The target is UPF0102 protein DCZ38_02115, a bacterial protein, and the binder is a nanobody, a single-domain antibody. Residues are numbered sequentially along each chain shown.

Target: MLSSKQKIGKEIENLACAYLQQRGLRLIVANYPCKVGEVDLIMSDDQTLVFIEVRYRKNFNYGDGAATVDKNKQRRIIKAATYYLQECNLYDKVLCRFDIVAVSGVSKYELDWIKDAFWVKW
Starting design: EVQLVESGGGLVQAGGSLRLSCVASGIISSGNSMAWYRQPPGNERDWVATIVAQLKVYADSVKGRFTVSRDNAKNTLYLQMNSLEPEDTATYYCWDGDRKIWGQGTLVTVSS

The predicted pose of the binder on its target:
Amino acid sequence: MLSSKQKIGKEIENLACAYLQQRGLRLIVANYPCKVGEVDLIMSDDQTLVFIEVRYRKNFNYGDGAATVDKNKQRRIIKAATYYLQECNLYDKVLCRFDIVAVSGVSKYELDWIKDAFWVKW
Amino acid sequence: EVQLVESGGGLVQAGGSLRLSCVASGIISSGNSMAWYRQPPGNERDWVATIVAQLKVYADSVKGRFTVSRDNAKNTLYLQMNSLEPEDTATYYCWDGDRKIWGQGTLVTVSS
């Protein structure tokens, strides 16, 4: 049985996924397992492969956490995305981007979709 | 345990066409990463094409001649091969990238 935190985290991720699907994205895989990192959602937006980090903040008292994914987290997401691309033979063959969906609130959730939230430095 | 079964291979003359099928014993969805590989006689297994969602990518050697597709209602992956050349002679394998399983292969022989 899932804990209360695990149920909330799953609820937030499901909400983000549904939000993006309503806006034309197609789900490929949720919670992509990778030893070098992790990706919350992998989706397609037409011919673009989108790697998505879902962020949750219960409290609105301070700044927008959606704009600040630390560099270590970014690096792990990029490593997991690269592994996925290589495993599927998609590396250098498809357009990719990294998005954030920031979810905030307690009883009524608000979602903010930040496209191209960070980039791969070559 | 999901199994993949390829069919549609055979002998065909250069310039001809074949359609390969790969039937999965379990459900495949549009999100599944599915691929075709081929192994020419005496050589290593080479990647041919990948399909995931609406994304389709091909090895340079088959672009414009081969088309990958799937029918999720039938749990079937297809490879349409046109303008076949003797260099396309190989055993063709279906690959489920999510489950990491191979099919048994189907032999394609292209005669000159």
């Amino acid at each position: 049985m899932l804990s209360s935190k695990q149920k909330i985290g799953k609820e937030i991720e499901n909400l983000a996924c549904a939000y993006l699907q309503q806006r034309g994205l197609r789900l490929i895989v949720a919670n992509y397992p990778c030893k070098v990192g992790e990706v919350d959602l992998i989706m397609s937006d037409d011919q673009t492969l989108v790697f998505i980090e879902v962020r949750y903040r219960k409290n609105f008292n301070y700044g927008d956490g959606a704009a600040t994914v630390d560099k270590n987290k970014q690096r792990r997401i990029i490593k997991a995305a690269t592994y996925y691309l290589q495993e599927c033979n998609l590396y250098d063959k498809v357009l990719c981007r990294f998005d954030i969906v920031a979810v905030s609130g307690v009883s009524k959730y608000e979602l903010d979709w930040i496209k191209d939230a960070f980039w791969v430095k070559w | 345990e999901v199994q993949l079964v390829e069919s549609g291979g055979g002998l065909v003359q250069a310039g001809g066409s074949l359609r390969l099928s790969c039937v999965a014993s379990g459900i495949i969805s549009s999100g599944n990463s599915m691929a075709w590989y081929r192994q020419p006689p005496g050589n290593e297994r080479d990647w041919v094409a990948t399909i995931v969602a609406q994304l389709k990518v091909y090895a340079d050697s088959v672009k414009g001649r081969f088309t990958v597709s799937r029918d999720n209602a039938k749990n079937t992956l297809y490879l349409q091969m046109n303008s076949l050349e003797p260099e396309d002679t190989a055993t063709y394998y279906c690959w489920d990238g999510d489950r990491k399983i191979w099919g048994q292969g189907t032999l394609v022989t292209v005669s000159s």

No laboratory measurement stands behind what follows: the structures and the binding outcomes alike are computed. In the starting model, the nanobody sits across strands, a helix and loops of the target, largely through its second binding loop, CDR2. There, Val52 packs against target Ile28 and Leu90, Leu55 against Gln47 and Leu49, and Val57 against Leu90 and Lys93. Thr50 hydrogen-bonds to the backbone of Cys88, while Gln54 hydrogen-bonds to Ser44 and to the backbone of Asp46. Framework residues Tyr37 and Trp47 reach Asn89, and Trp47 also touches Lys93. In CDR3, Lys100 forms a salt bridge with Glu87. This is the first working design; each mutant is compared with the working design of its moment.

Classify the Leu55Ile, Lys100Arg mutant as affinity-enhancing, affinity-reducing, or neutral toward the target.
Prediction: Affinity-enhancing. In CDR2, Leu55 packs on target Gln47 and Leu49; Ile55 keeps Gln47 and swaps Leu49 for Val94. In CDR3, Lys100 has its salt bridge with Glu87, yet Arg100 shows no steady contact in this model. The contacts don't explain the gain, and the pair can't be separated. Both mutations enter the working design.

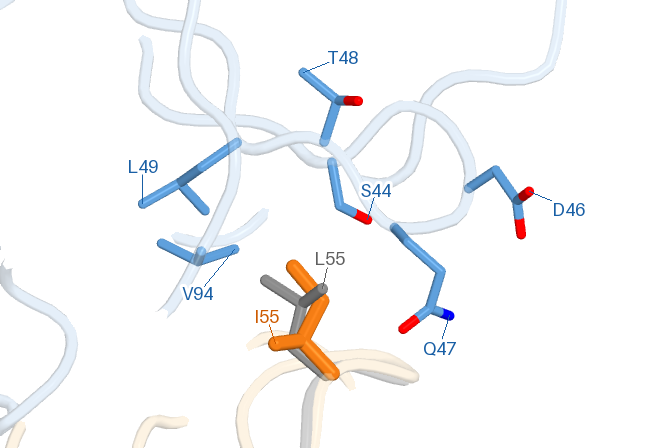
Leu55Ile beside target residues Ser44, Asp46, Gln47, Thr48, Leu49 and Val94, with the old side chain gray, the new one orange and the target blue. In every panel, a dashed line is a polar contact in that particular model; some don't hold up in repeat predictions, and the text doesn't count them.

What's the binding outcome of Val52Pro with Asp98Tyr?
Prediction: A large reduction. Val52, in CDR2, packs on target Ile28 and Leu90, while Asp98, in CDR3, only grazes Ile28. The mutant gives no reliable model, so its new contacts are unknown. Proline is nonpolar like valine, so lost polarity match at 52 is an unlikely cause; the blame can't be divided further. The working design stays.

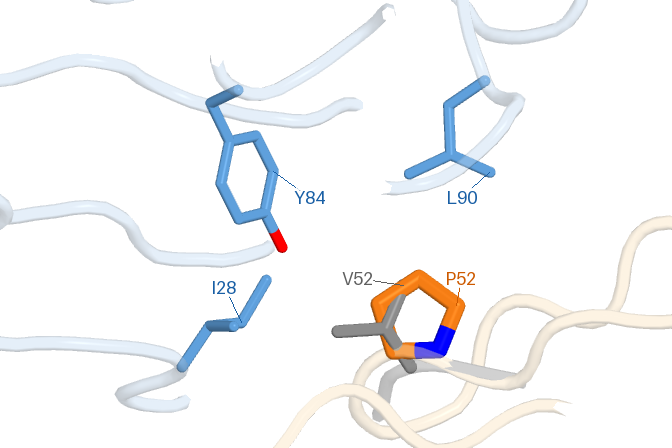
Val52Pro near target residues Ile28, Tyr84 and Leu90.

Predict the outcome of Val52Tyr with Asp98Val on complex formation with the target.
Prediction: Complex formation is strongly disfavoured. The same two positions change, and again no trustworthy pose emerges. Tyrosine is much larger than the valine that fits against target Ile28 and Leu90, so crowding is a plausible inference, though Asp98Val may contribute. The working design is unchanged.

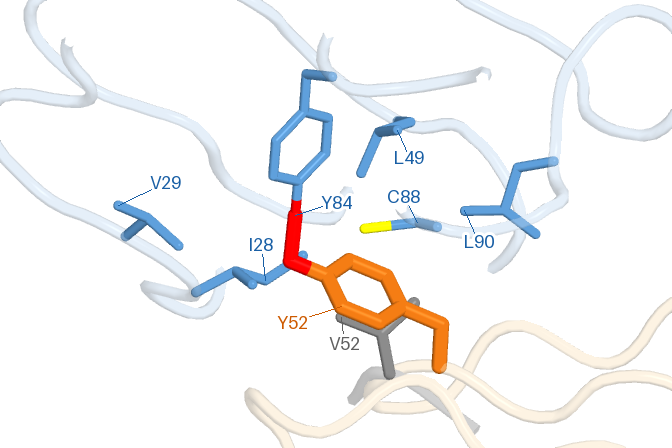
Val52Tyr near target residues Ile28, Val29, Leu49, Tyr84, Cys88 and Leu90.

What happens to binding in the Gly31Pro, Ile55Phe mutant?
Prediction: It likely stays put. Gly31, in CDR1, lightly touches target Leu27 and Ile28, and Pro31 has no steady contact. Phe55 spreads from Gln47 and Val94 to Ser44, Thr48 and Leu49 as well. Nearby, Asn32 gains packing on Ile28 and a hydrogen bond to its backbone, and Ala53 also packs there, while Gln54 loses packing on Asp46. Perhaps gains and losses offset; more contacts don't bring a better prediction here. Neither mutation is carried forward.

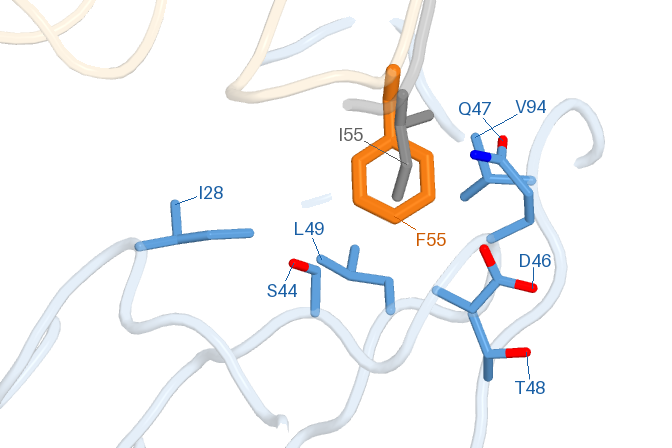
Ile55Phe among target residues Ile28, Ser44, Asp46, Gln47, Thr48, Leu49 and Val94.

Estimate whether Gly97His improves, impairs, or maintains binding.
Prediction: Likely improves. Gly97, in CDR3, has no steady target contact. His97 packs on Tyr84, Glu87 and Cys88 and hydrogen-bonds to Glu87. This is a single mutation, so the gain belongs to it: a side chain that is both polar and aromatic probably suits this mixed patch of helix. His97 joins the working design, whose model now also shows Arg100 in a salt bridge with Glu87.

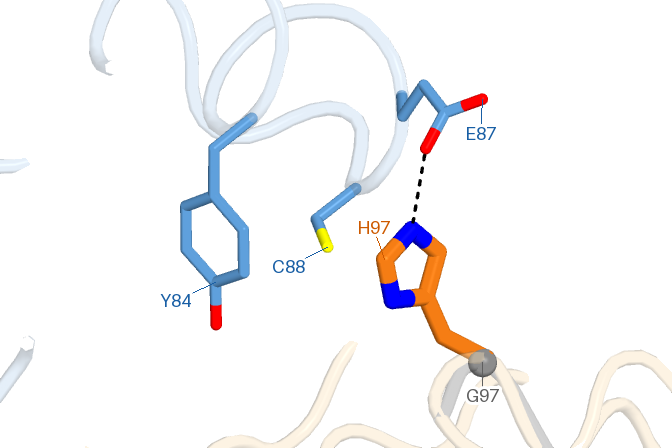
Gly97His beside target residues Tyr84, Glu87 and Cys88.

I'm tempted to drop Arg100Leu from the panel. Would that mean missing a better binder?
Prediction: No, drop it; binding declines sharply. Arg100 pairs its positive charge with target Glu87. Leucine has no charge to offer, which probably explains the drop, although the mutant's own pose is too uncertain to read. As the only mutation here, it points directly at position 100. Arg100 stays.

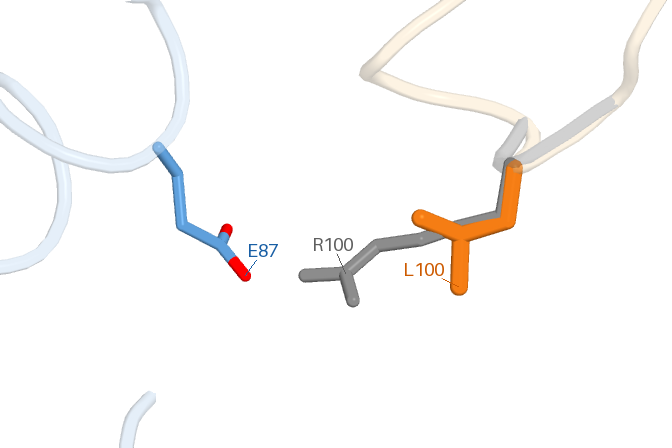
Arg100Leu near target residue Glu87, with the mutant laid onto the earlier design's pose.

Classify the Gly31Lys, Arg100His mutant as affinity-enhancing, affinity-reducing, or neutral toward the target.
Prediction: Affinity-reducing. Lys31 makes the same faint contacts with target Leu27 and Ile28 as Gly31 did. His100 loses the salt bridge with Glu87, His97 no longer packs on Tyr84, and Gln54 loses its backbone hydrogen bond to Gln47. The lost charge pairing is the likeliest reason, since histidine is mostly uncharged at neutral pH, but the mutations came together. The working design holds.

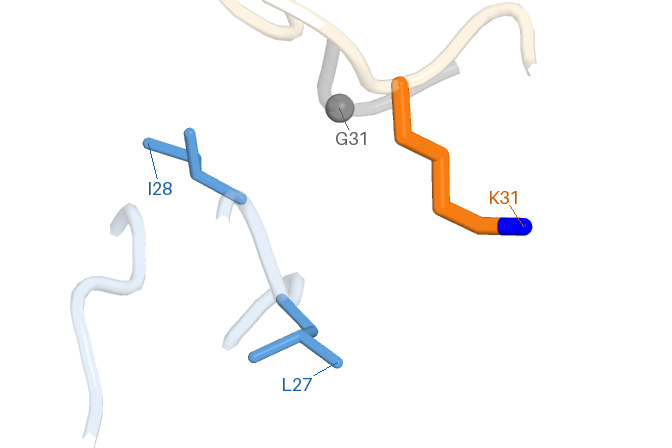
Gly31Lys near target residues Leu27 and Ile28.

What's the binding outcome of His97Tyr with Asp98Trp?
Prediction: No meaningful shift. Tyr97 keeps packing on target Glu87 and Cys88 but gives up Tyr84, and exchanges the Glu87 hydrogen bond for ones to Asn89 and the Cys88 backbone. Trp98 packs on Val29, where Asp98 only brushed Ile28. Ser33 gains a hydrogen bond to Tyr84; Gln54 loses its backbone bond to Gln47. The exchange seems roughly even, and the working design keeps His97 and Asp98.

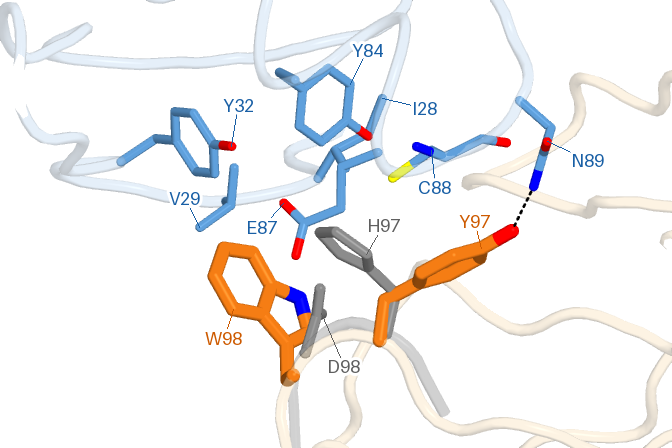
His97Tyr and Asp98Trp among target residues Ile28, Val29, Tyr32, Tyr84, Glu87, Cys88 and Asn89.

Predict the outcome of Gly31Pro on complex formation with the target.
Prediction: Complex formation is left about unaffected. Tested alone, Pro31 loses only Gly31's faint touches on Leu27 and Ile28. Asn32 gains packing on Ile28 and Ser33 a hydrogen bond to Tyr84, against the loss of Gln54's backbone bond to Gln47. Position 31 lies at the margin of the contact, which probably makes it tolerant. Gly31 is retained.

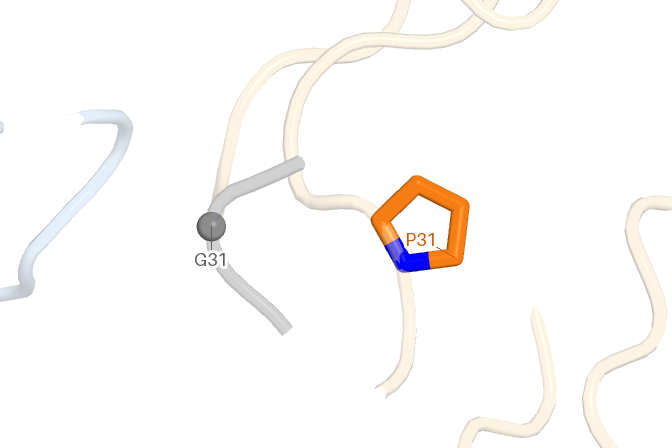
Gly31Pro, with the old binder laid onto the new pose and no target residue close enough to be drawn.

What happens to binding in the Thr50Ile, Arg100His mutant?
Prediction: It likely goes down, and far. Thr50, in CDR2, hydrogen-bonds to the backbone of target Cys88 and packs on Leu90; Ile50 packs on Asn89 instead. His100 again lacks the salt bridge with Glu87, Val52 loses Leu90, and His97 loses Tyr84. Isoleucine's side chain cannot hydrogen-bond, a likely cost added to the lost charge, though their shares are unknown. The working design remains.

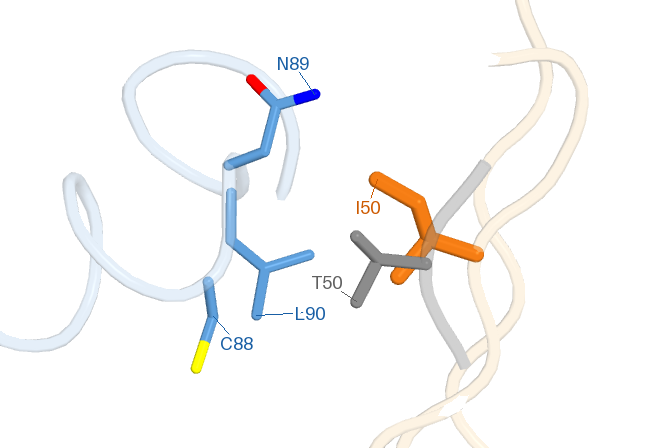
Thr50Ile beside target residues Cys88, Asn89 and Leu90.

Estimate whether Val57Leu with Asp98Asn improves, impairs, or maintains binding.
Prediction: Likely impairs, by a wide margin. Yet Leu57 still packs on target Leu90 and Lys93, as Val57 did, and Asn98 gains a hydrogen bond to the Ile28 backbone. The one listed loss, Gln54's backbone bond to Gln47, also occurs in mutants predicted to bind about equally well. The contacts leave this result unexplained. Neither mutation is kept.

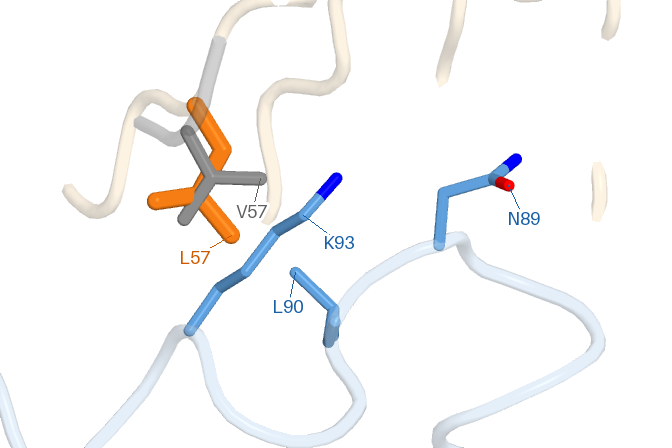
Val57Leu beside target residues Asn89, Leu90 and Lys93.

I'm tempted to drop Val57Gln with Arg100Tyr from the panel. Would that mean missing a better binder?
Prediction: No, drop it; binding falls far. Val57 packs on target Leu90 and Lys93, and Arg100 holds Glu87. Neither replacement can be placed with confidence. Tyrosine lacks arginine's positive charge, a probable part of the loss, while glutamine's share stays open. The working design is kept.

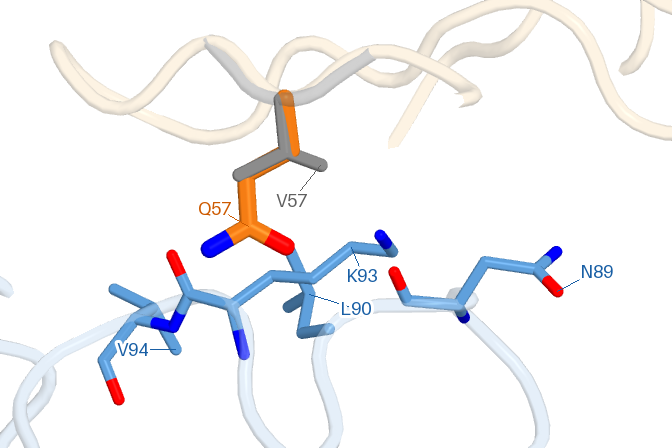
Val57Gln near target residues Asn89, Leu90, Lys93 and Val94, with the mutant laid onto the earlier design's pose.

Classify the Ile55Phe, Val57Ala mutant as affinity-enhancing, affinity-reducing, or neutral toward the target.
Prediction: Affinity-reducing. Phe55 holds target Gln47, Leu49 and Val94 and adds Thr48. Ala57 keeps only light touches on Asn89, Leu90 and Lys93, and Gln54 loses its packing on Asp46 and its backbone bond to Gln47. Alanine is smaller than valine, so weaker packing at 57 may be the cause, but the pair doesn't prove it. Ile55 and Val57 stay.

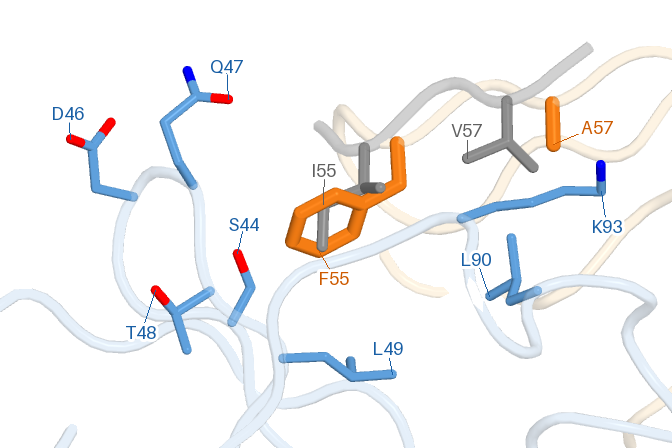
Ile55Phe and Val57Ala among target residues Ser44, Asp46, Gln47, Thr48, Leu49, Leu90 and Lys93.

What's the binding outcome of Ser33Phe with Val57Trp?
Prediction: A large reduction. Ser33, in CDR1, sits lightly against target Tyr84 and Cys88, and Val57 packs on Leu90 and Lys93. Both replacements are far bulkier, so crowding is a reasonable suspicion, but the model gives no dependable pose to confirm it. Nothing changes in the working design.

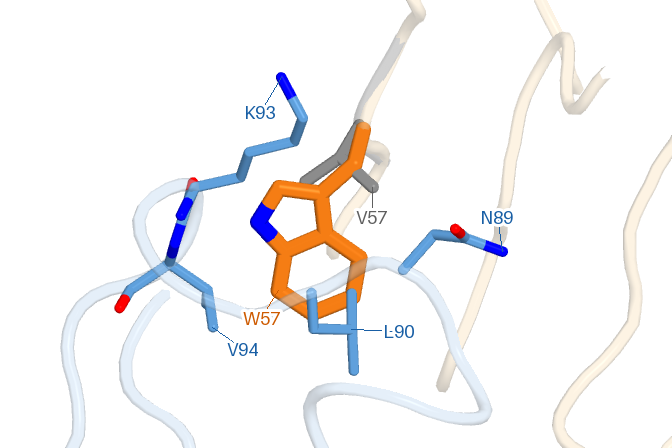
Val57Trp near target residues Asn89, Leu90, Lys93 and Val94, with the mutant laid onto the earlier design's pose.

Predict the outcome of Tyr58Arg with Arg100Ala on complex formation with the target.
Prediction: Complex formation is strongly disfavoured. Tyr58, at the end of CDR2, only skims target Lys93, whereas Arg100 pairs with Glu87. Alanine removes that charge, a likely contributor given what Arg100Leu does alone. The effect of Arg58 can't be isolated, and the mutant's pose is unreliable. Both original residues remain.

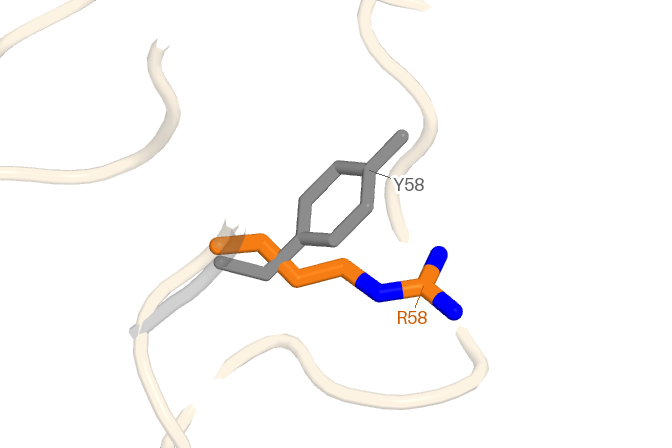
Tyr58Arg, with the mutant laid onto the earlier design's pose and no target residue close enough to be drawn.

What happens to binding in the Ser33Ala, Asp98Leu mutant?
Prediction: It likely goes up. Ala33 keeps Ser33's light touches on target Tyr84 and Cys88, and Leu98 brushes Val29 where Asp98 brushed Ile28. Such small changes don't explain the gain, and neither mutation can claim it alone. Both enter the working design.

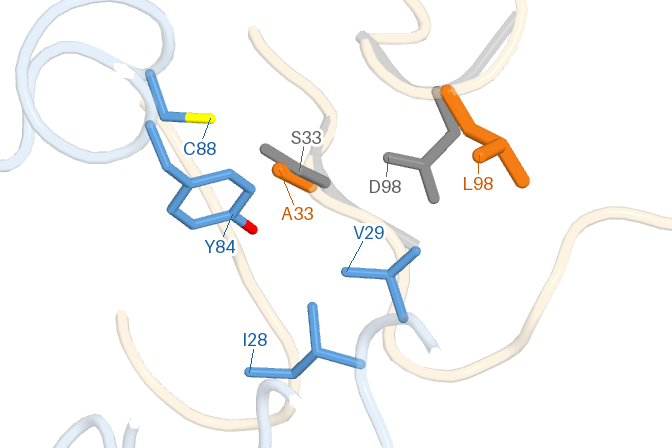
Ser33Ala and Asp98Leu near target residues Ile28, Val29, Tyr84 and Cys88.

That last mutant is the best design overall, predicted to bind far better than the start. It carries Ser33Ala, Leu55Ile, Gly97His, Asp98Leu and Lys100Arg.

Final design: EVQLVESGGGLVQAGGSLRLSCVASGIISSGNAMAWYRQPPGNERDWVATIVAQIKVYADSVKGRFTVSRDNAKNTLYLQMNSLEPEDTATYYCWDHLRRIWGQGTLVTVSS

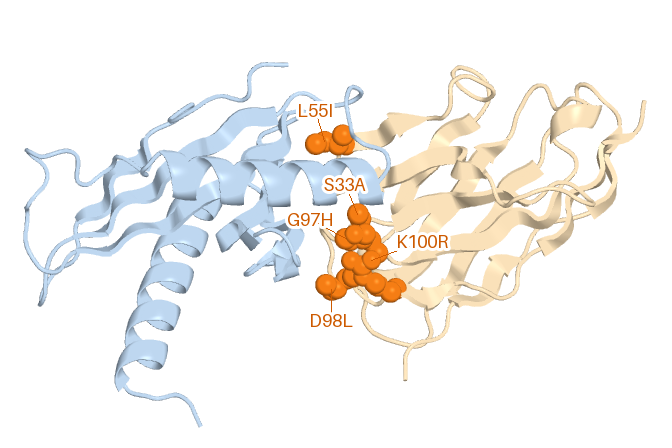
The whole final complex, with the target pale blue, the binder pale orange and the side chains that differ from the start shown as orange spheres.

What does this target want from a binder? The predictions favor a positive charge at position 100 to meet Glu87. Arginine is the safe choice: leucine alone is costly, and histidine, tyrosine and alanine all appear in weaker pairs. At 97, they favor a side chain that can both pack and hydrogen-bond along the helix around Glu87 and Cys88; histidine clearly beats glycine, and tyrosine looks comparable when paired with Trp98.

In CDR2, they favor keeping valine at 52 and 57, against Ile28, Leu90 and Lys93. Every replacement tried there does worse, though always alongside a second mutation. Threonine at 50 offers a hydrogen bond to the Cys88 backbone, and its one replacement, also paired, does badly. Isoleucine serves well at 55, where phenylalanine brings more contacts but no predicted gain. Gln54, never varied, supplies polar contacts around Ser44 and Asp46 that seem worth keeping.

At the margins, position 31 accepts glycine or proline, and a small residue at 33 looks safer than phenylalanine. Leucine at 98 belongs to the best design, but its own contribution is unsettled. Above all, avoid giving up the charge at 100, and be wary of bulk at 52 and 57.